# Shaping a nanobody interface against a DUF2789 protein

The target was a DUF2789 domain-containing protein from Pseudomonadota, with the sequence: MNTTQPHFAALFAQLGLPDDDQSIAEFLHKHRSMAQDMRLAEAPYWSASQAAFLREALSQDAEWALVVDQLSKALEAPEASRP

The starting binder was a 126-residue nanobody: EVQLVESGGGLVQPGGSLRLSCAASGFTFLLYFMYWVRQAPGKGLEWVATINALGLNTYYVDSVKGRFTISRDNAKKSLYLQMNSLRAEDTAVYYCARPKSSLSSSYEFSGDKYYRGQGTLVTVSS

Here is the predicted structure of the unmutated complex.
Amino acid sequence: MNTTQPHFAALFAQLGLPDDDQSIAEFLHKHRSMAQDMRLAEAPYWSASQAAFLREALSQDAEWALVVDQLSKALEAPEASRP
Amino acid sequence: EVQLVESGGGLVQPGGSLRLSCAASGFTFLLYFMYWVRQAPGKGLEWVATINALGLNTYYVDSVKGRFTISRDNAKKSLYLQMNSLRAEDTAVYYCARPKSSLSSSYEFSGDKYYRGQGTLVTVSS
């Protein structure tokens, strides 16, 4: 049932966030209206440490970069599903 | 090359305290869960504690809860274990461990897929 990258739970665990499927879905819903031209690590809701993790993951680790990019895509506002 | 170097072990009386350190190099320390494991004389490896990359979530084997604290300093690429209220059964060689995959998210120690250092001996004895 998970339409997200299978490693989202791993990413949320590293960021210190609740990592069960419901909590991830609630996070995506809460922040989904993030502007499409904003880089994920620049979003205002990350702590400095969380932002640093996201930047290092994108620059230093190809597998994490894919997971972080998919989180960014999941947070973009989808045209068809907006209420 | 992945390197993990433990230090801070020694002889301590029951009820005493020690702080172990682990210096990490050769990998992007910030991206990994880190573990402490230990091996008592004549026994297998036992998982002790786990910490997530940001140091926000910590997990402990029941026998050390309330007595041991895992922490990390990502700027110094260092992992720590503060051990209080030490008991004779805590006598062991303590190892700092990193999972082989950066994508590991398990707070539970999951088998033998990790790197570890040479260890530091902790002896709790009168």
């Amino acid at each position: 049932m998970n339409t997200t990258q299978p490693h989202f739970a791993a990413l949320f665990a590293q960021l210190g966030l609740p990592d069960d499927d419901q909590s991830i879905a609630e996070f995506l819903h809460k922040h989904r209206s993030m502007a499409q031209d904003m880089r994920l690590a620049e979003a205002p809701y990350w702590s400095a440490s969380q932002a640093a993790f996201l930047r290092e993951a994108l620059s230093q680790d190809a597998e994490w970069a894919l997971v972080v990019d998919q989180l960014s895509k999941a947070l973009e506002a989808p045209e068809a599903s907006r209420p | 090359e992945v390197q993990l170097v433990e230090s801070g072990g020694g002889l301590v009386q029951p009820g005493g305290s020690l702080r172990l350190s682990c210096a990490a190099s050769g990998f992007t320390f910030l991206l990994y869960f880190m573990y402490w494991v230990r091996q008592a004389p004549g026994k297998g490896l036992e998982w002790v504690a786990t910490i997530n990359a940001l140091g926000l979530n910590t997990y402990y084997v029941d026998s050390v809860k309330g007595r041991f604290t895992i922490s990390r300093d990502n700027a110094k690429k260092s992992l720590y274990l503060q051990m209080n209220s030490l008991r004779a059964e805590d006598t062991a060689v303590y190892y700092c461990a990193r999972p082989k995959s950066s994508l590991s998210s398990s707070y539970e120690f999951s088998g033998d897929k990790y790197y570890r250092g040479q260890g530091t001996l902790v002896t709790v004895s009168s």

The site was largely helical, combining target residues from His7 to Gly16 with others from Ser49 to Val67, including the aromatic Phe53 and Trp64. Numbering is sequential along each chain and follows no antibody scheme. All structures and effects on binding were computed, and none was tested experimentally. Each variant was made from, and compared with, the best binder so far, termed the reference.

## 1. Ala53Arg

Binder Ala53, in CDR2, lay against target Gln14 and Phe53, its backbone hydrogen-bonded to Gln14. Ala53Arg appeared to leave predicted affinity far lower. No reliable pose emerged, suggesting that this snug position could not house a long, charged side chain.

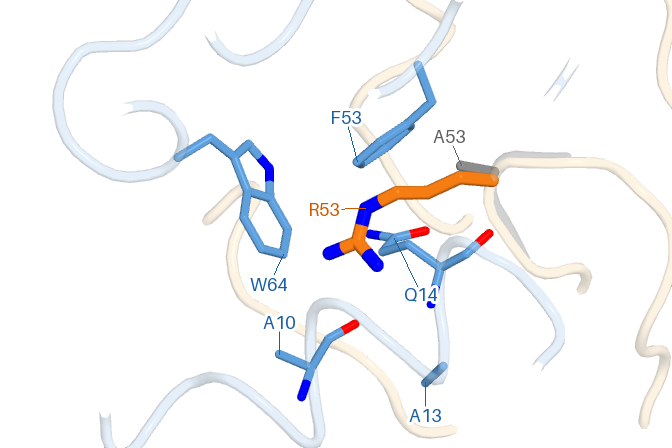
Ala53Arg overlaid on the reference pose near target Gln14 and Phe53, with the old side chain gray, the new one orange and target residues blue. Each close-up shows one of several predicted models, with close polar atoms joined by dashes; the discussion ignores those that don't recur across predictions.

## 2. Ala53Met/Leu103Ile

Ala53 was changed together with CDR3 Leu103, which touched target His7, Glu63 and Trp64. The variant was predicted to lose much affinity. It could not be placed with confidence; crowding at binder position 53 was again plausible, although neither change was isolated.

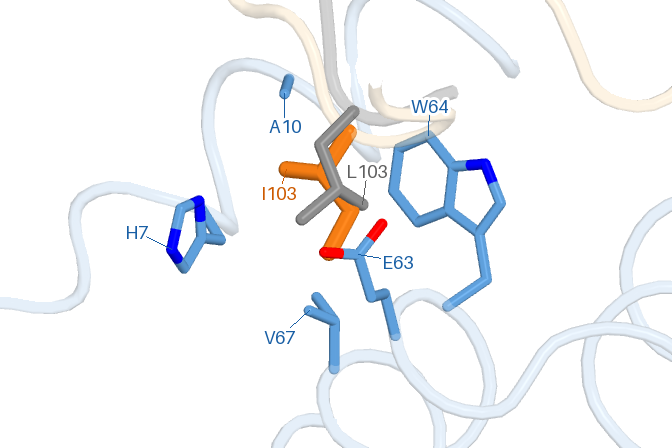
Leu103Ile beside target His7, Glu63 and Trp64.

## 3. Leu31Trp

CDR1 Leu31 sat among target Phe53, Glu56, Ala57 and Trp64, with a backbone hydrogen bond to Gln14. As for Leu31Trp, it severely hurt modelled binding. The pose became uncertain, perhaps because the indole was too large for this pocket.

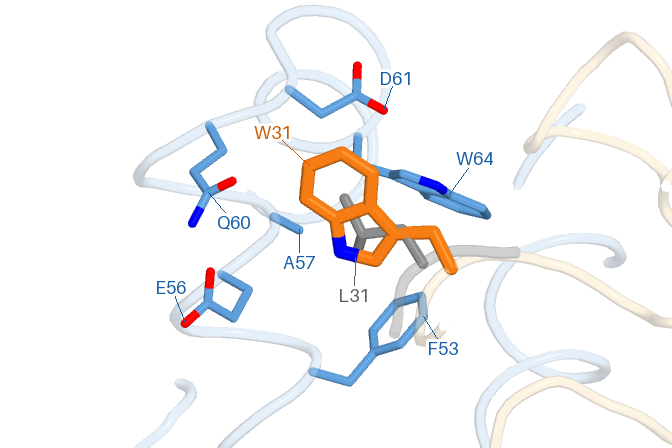
Leu31Trp among target Phe53, Glu56, Ala57 and Trp64.

## 4. Asn57Pro/Leu103Gly

CDR2 Asn57 only grazed target Ala13 and Gly16, whereas Leu103 rested on target His7, Glu63 and Trp64. The pair seemed to leave predicted affinity lower. No dependable pose showed why; proline may have strained CDR2, or glycine may have sacrificed useful packing.

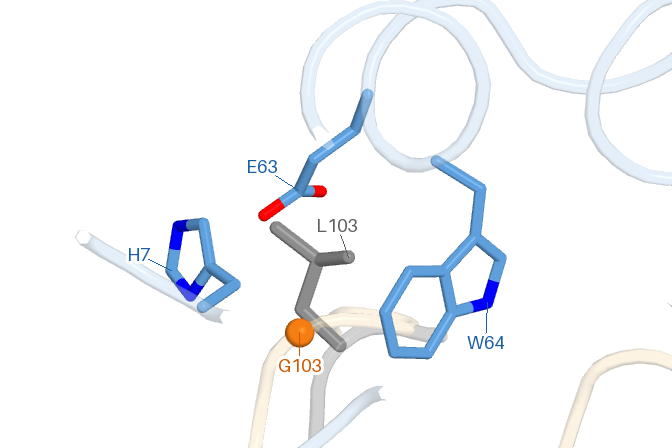
Leu103Gly near target His7, Glu63 and Trp64.

## 5. Ser105Tyr

CDR3 Ser105 touched target Ala10. The Ser105Tyr variant was expected to keep roughly the affinity of the reference, which was retained. Tyrosine covered target Ala9, Ala10 and Ala13, but the broader contact brought no evident benefit.

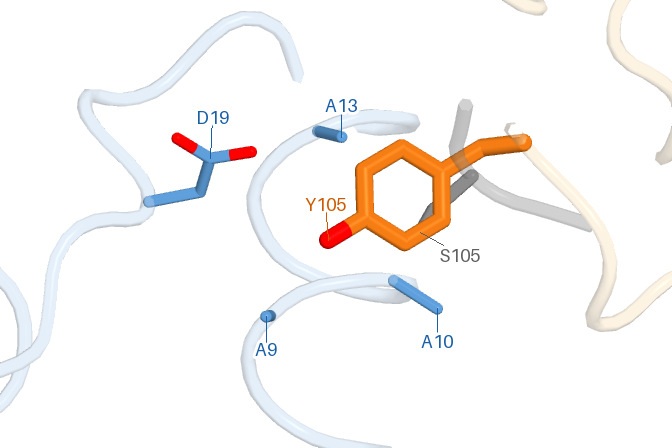
Ser105Tyr beside target Ala9, Ala10 and Ala13.

## 6. Phe33Asn

CDR1 Phe33 leaned on target Ala13 and Gln14. Phe33Asn made little difference to computed binding and was not kept. Asparagine hydrogen-bonded to target Gln14, possibly offsetting the loss of both the ring's packing and binder Leu31's bond to that residue.

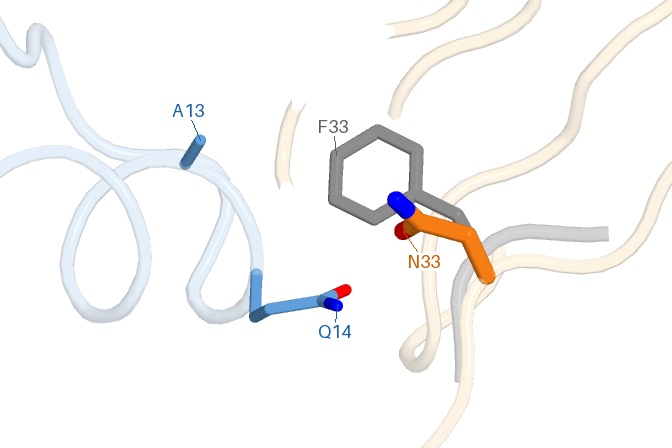
Phe33Asn with target Ala13 and Gln14.

## 7. Leu30Ile/Leu31Trp

CDR1 Leu30 contacted target Ala52, Phe53 and Glu56, beside the pocket holding binder Leu31. Changing both appeared to leave predicted affinity far lower. No convincing pose remained. Tryptophan alone had behaved similarly, so the effect of isoleucine could not be judged.

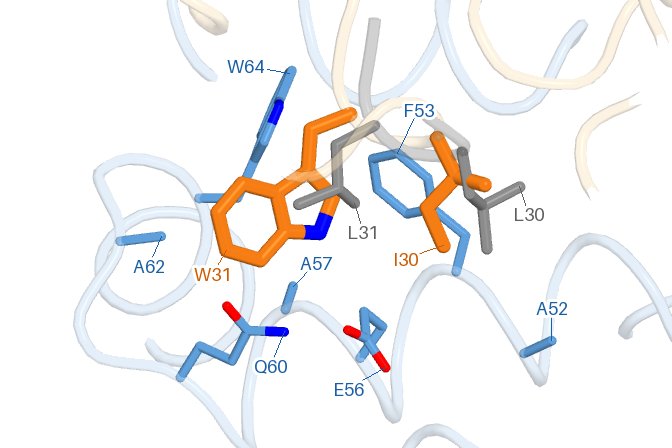
Leu30Ile/Leu31Trp near target Ala52, Phe53, Glu56 and Trp64.

## 8. Asn52Thr/Ser102Pro

CDR2 Asn52 hydrogen-bonded to the backbone of target Ala13 and Gln14. CDR3 Ser102 bonded to target Asp61 and, through its backbone, Trp64. The variant was predicted to gain affinity and became the reference.

Thr52 scarcely reached the target, while Pro102 lay against target Trp64. Binder Leu31 switched its backbone bond from target Gln14 to Trp64, binder Ser101 bonded to target Glu63, and binder Leu54 reached target Gln14. Binder Phe33 and Ser105 lost contact with target Ala13 and Ala10, respectively. Proline may have stiffened CDR3 in a suitable shape, but this comparison did not separate the changes.

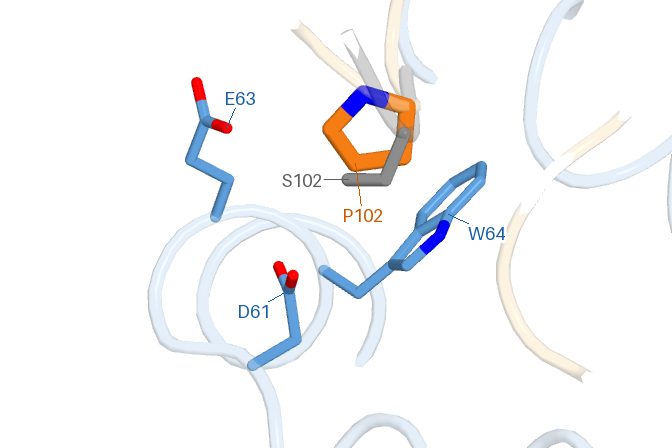
Ser102Pro beside target Asp61, Glu63 and Trp64.

## 9. Leu54Ile/Ser105His

CDR2 Leu54 nestled among target Gln14, Leu15, Ser49, Gln50 and Phe53, while binder Ser105 now lacked a steady partner. Together, the changes hurt modelled binding. His105 reached target Ala9 and Ala10, but Ile54 lost target Gln14 and Gln50, and binder Ser101 lost its hydrogen bond. Isoleucine, which branches nearer the backbone, may have fitted less well.

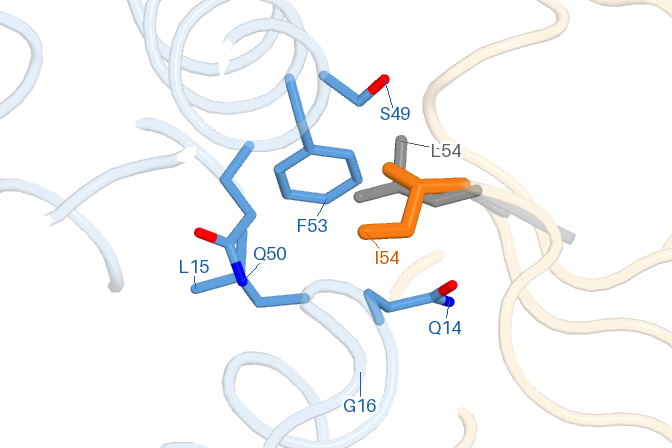
Leu54Ile among target Leu15, Ser49, Gln50 and Phe53.

## 10. Phe33Gln/Ser105Ile

Phe33 still touched target Gln14, and Ser105 remained unengaged. This pair seemed to leave predicted affinity higher, and both changes were carried forward. Gln33 hydrogen-bonded to target Gln14 and Ile105 met target Ala10, although binder Leu54 and Tyr107 lost contact with target Gln14 and Ala13, respectively. Matching amide with amide and aliphatic with aliphatic plausibly helped, in unknown proportions.

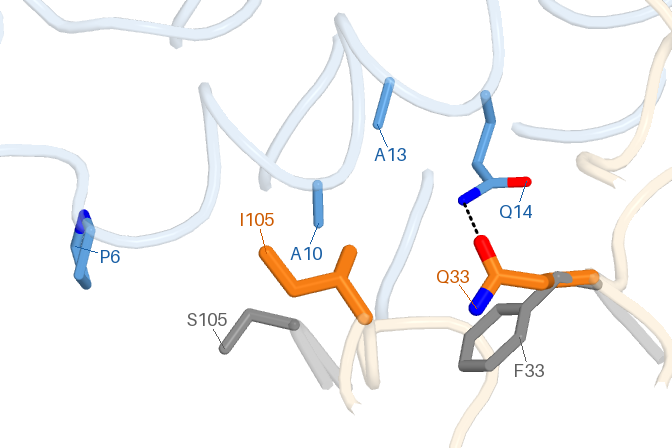
Phe33Gln/Ser105Ile with target Ala10, Ala13 and Gln14.

## 11. Leu31Phe

Leu31 occupied its pocket between target Phe53, Glu56, Ala57 and Trp64. The Leu31Phe variant was expected to lose affinity. The ring additionally reached target Gln60 and Ala62, and binder Thr28 bonded to that glutamine, but binder Ala53 parted from target Phe53. Extra bulk may have disturbed the neighbouring CDR2 packing.

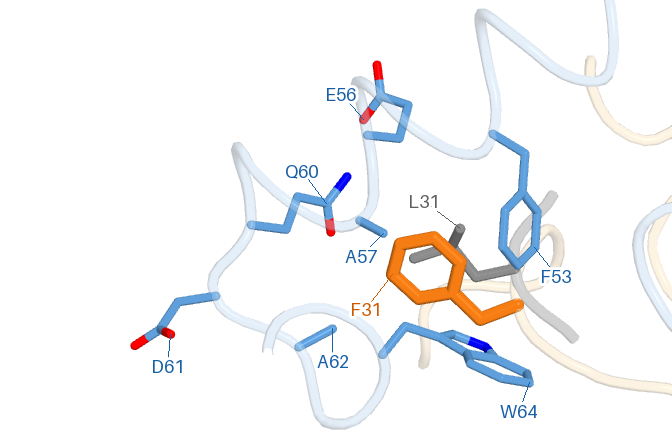
Leu31Phe among target Phe53, Gln60, Ala62 and Trp64.

## 12. Glu108Tyr

CDR3 Glu108 had no persistent contact with the target. Replacing it with tyrosine did not appreciably alter computed binding, and the reference stood. Tyr108 was equally unengaged, which probably explained the result, although binder Gln33 and Ile105 gained packing against target Gln14 and Ala9, respectively.

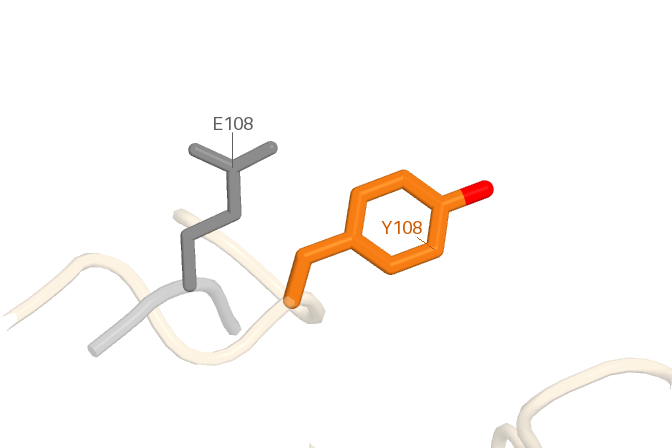
Glu108Tyr, with the earlier binder overlaid on the new pose and no target residue close enough to draw.

## 13. Leu31Phe/Thr52Asn

Leu31 filled the pocket by target Phe53 and Trp64, while Thr52 merely brushed target Ala13 and Gln14. The pair appeared to leave predicted affinity about where it was, and was not adopted. Asn52 recovered its bonds to the target backbone, and Phe31 added target Gln60 and Asp61. However, binder Ala53 lost target Phe53, and binder Ser101 lost its bond to target Glu63. Asparagine may have offset the cost of phenylalanine.

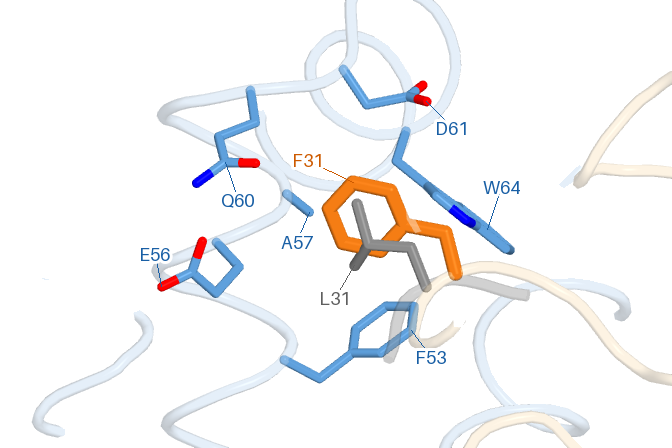
Leu31Phe near target Phe53, Gln60, Asp61 and Trp64.

## 14. Leu30Phe/Leu31Phe

Both leucines touched target Phe53 and Glu56, with Leu30 also reaching target Ala52. The variant was predicted to lose affinity. Phe31 again spread further and binder Ile105 gained target Ala9, but Phe30 lost target Ala52, and binder Ala53 and Leu54 lost target Phe53 and Ser49, respectively. The rings may have unseated CDR2, though Leu31Phe alone had also been unfavourable.

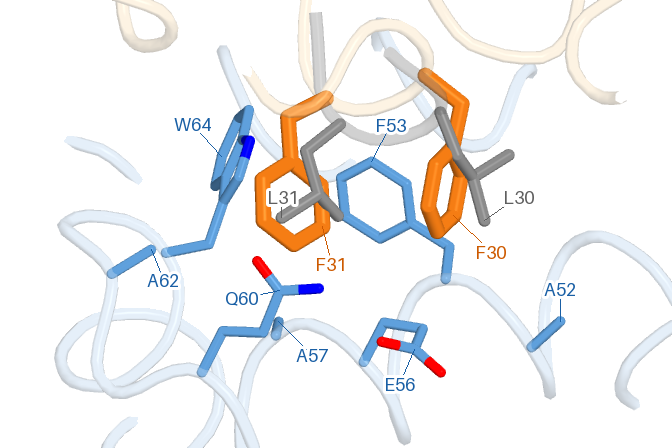
Leu30Phe/Leu31Phe beside target Ala52, Phe53, Glu56 and Trp64.

## 15. Leu54Met/Pro102Gly

Leu54 contacted target Leu15, Ser49, Gln50 and Phe53, and Pro102 rested on target Trp64. In combination, these changes greatly weakened modelled binding. Methionine kept leucine's partners and binder Leu31 gained target Asp61, but glycine only skimmed target Glu63 and Trp64. Lost packing and a looser CDR3 were a likely explanation, although methionine could have contributed.

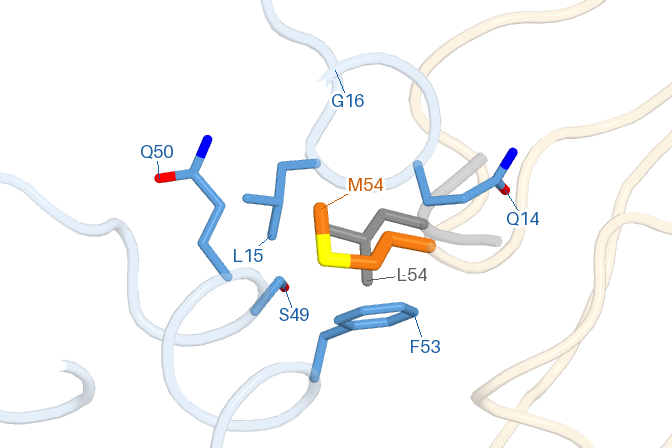
Leu54Met among target Leu15, Ser49, Gln50 and Phe53.

## 16. Leu30Trp/Leu54His

Leu30 and Leu54 both lay against the target helix bearing Phe53. Their replacement seemed to leave predicted affinity far lower. No trustworthy pose resulted; larger or more polar rings may have been poor substitutes for leucine on this surface.

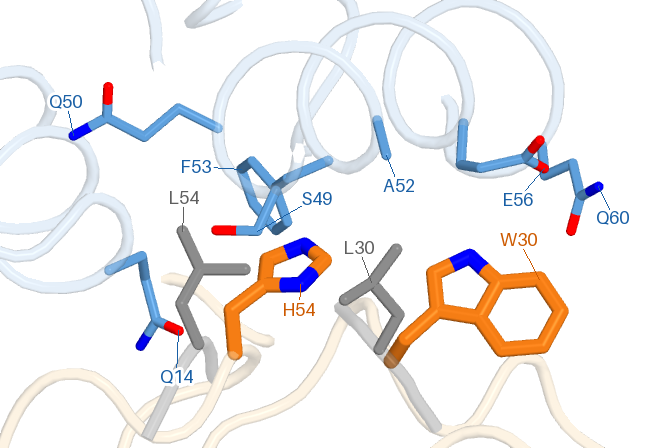
Leu30Trp/Leu54His near target Ser49, Gln50, Phe53 and Glu56.

## 17. Thr52Asn

Thr52 made only glancing contact with target Ala13 and Gln14. The Thr52Asn variant was expected to gain affinity and became the reference. Asparagine hydrogen-bonded to the backbone of both residues and pressed against Gln14, its amide apparently reaching where threonine could not. This suggested that Ser102Pro had driven the gain in variant 8, although the background had since changed.

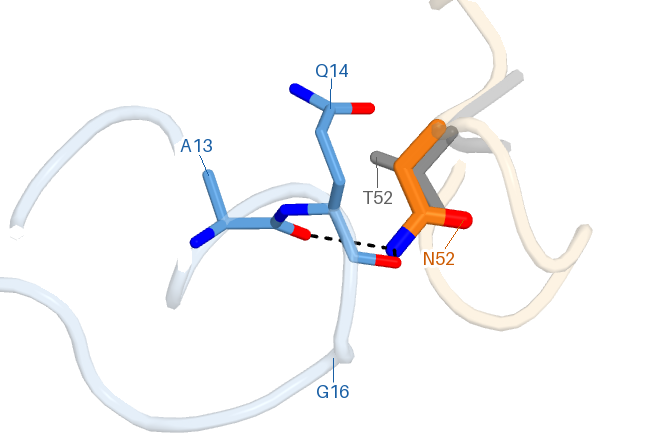
Thr52Asn beside target Ala13, Gln14 and Gly16.

## The final design and the target's preferences

Variant 17 was the best overall, with far better predicted binding than the starting nanobody. Its net changes were Phe33Gln/Ser102Pro/Ser105Ile, giving the sequence: EVQLVESGGGLVQPGGSLRLSCAASGFTFLLYQMYWVRQAPGKGLEWVATINALGLNTYYVDSVKGRFTISRDNAKKSLYLQMNSLRAEDTAVYYCARPKSPLSISYEFSGDKYYRGQGTLVTVSS

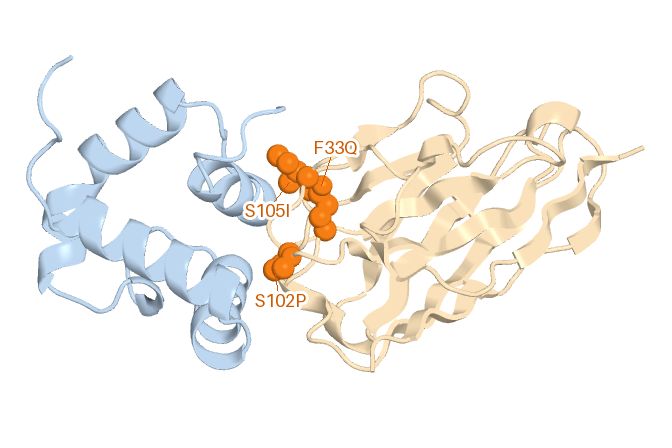
The final complex, with the target pale blue, the binder pale orange and side chains differing from the start as orange spheres.

The predictions favoured moderately sized aliphatic side chains around the target's aromatic residues. Binder Leu30, Leu31 and Leu54 surrounded target Phe53 alongside the small Ala53, while binder Leu31, Leu103 and the rigid Pro102 covered target Trp64. Around target Gln14, the preferred design used amides, binder Gln33 and Asn52, to supply hydrogen bonds. Binder Ser101 added a bond to target Glu63. Ile105 was favoured only in company with Gln33, and binder positions 105 and 108 both tolerated tyrosine.

The predictions disfavoured long side chains at binder position 53 and aromatic rings at 31. Variants that replaced the leucines at 30, 54 or 103, or put glycine at 102, also fared worse, although those changes were only examined in pairs. A larger side chain that touched more of the target did not necessarily improve predicted binding, particularly when its neighbours lost their own contacts.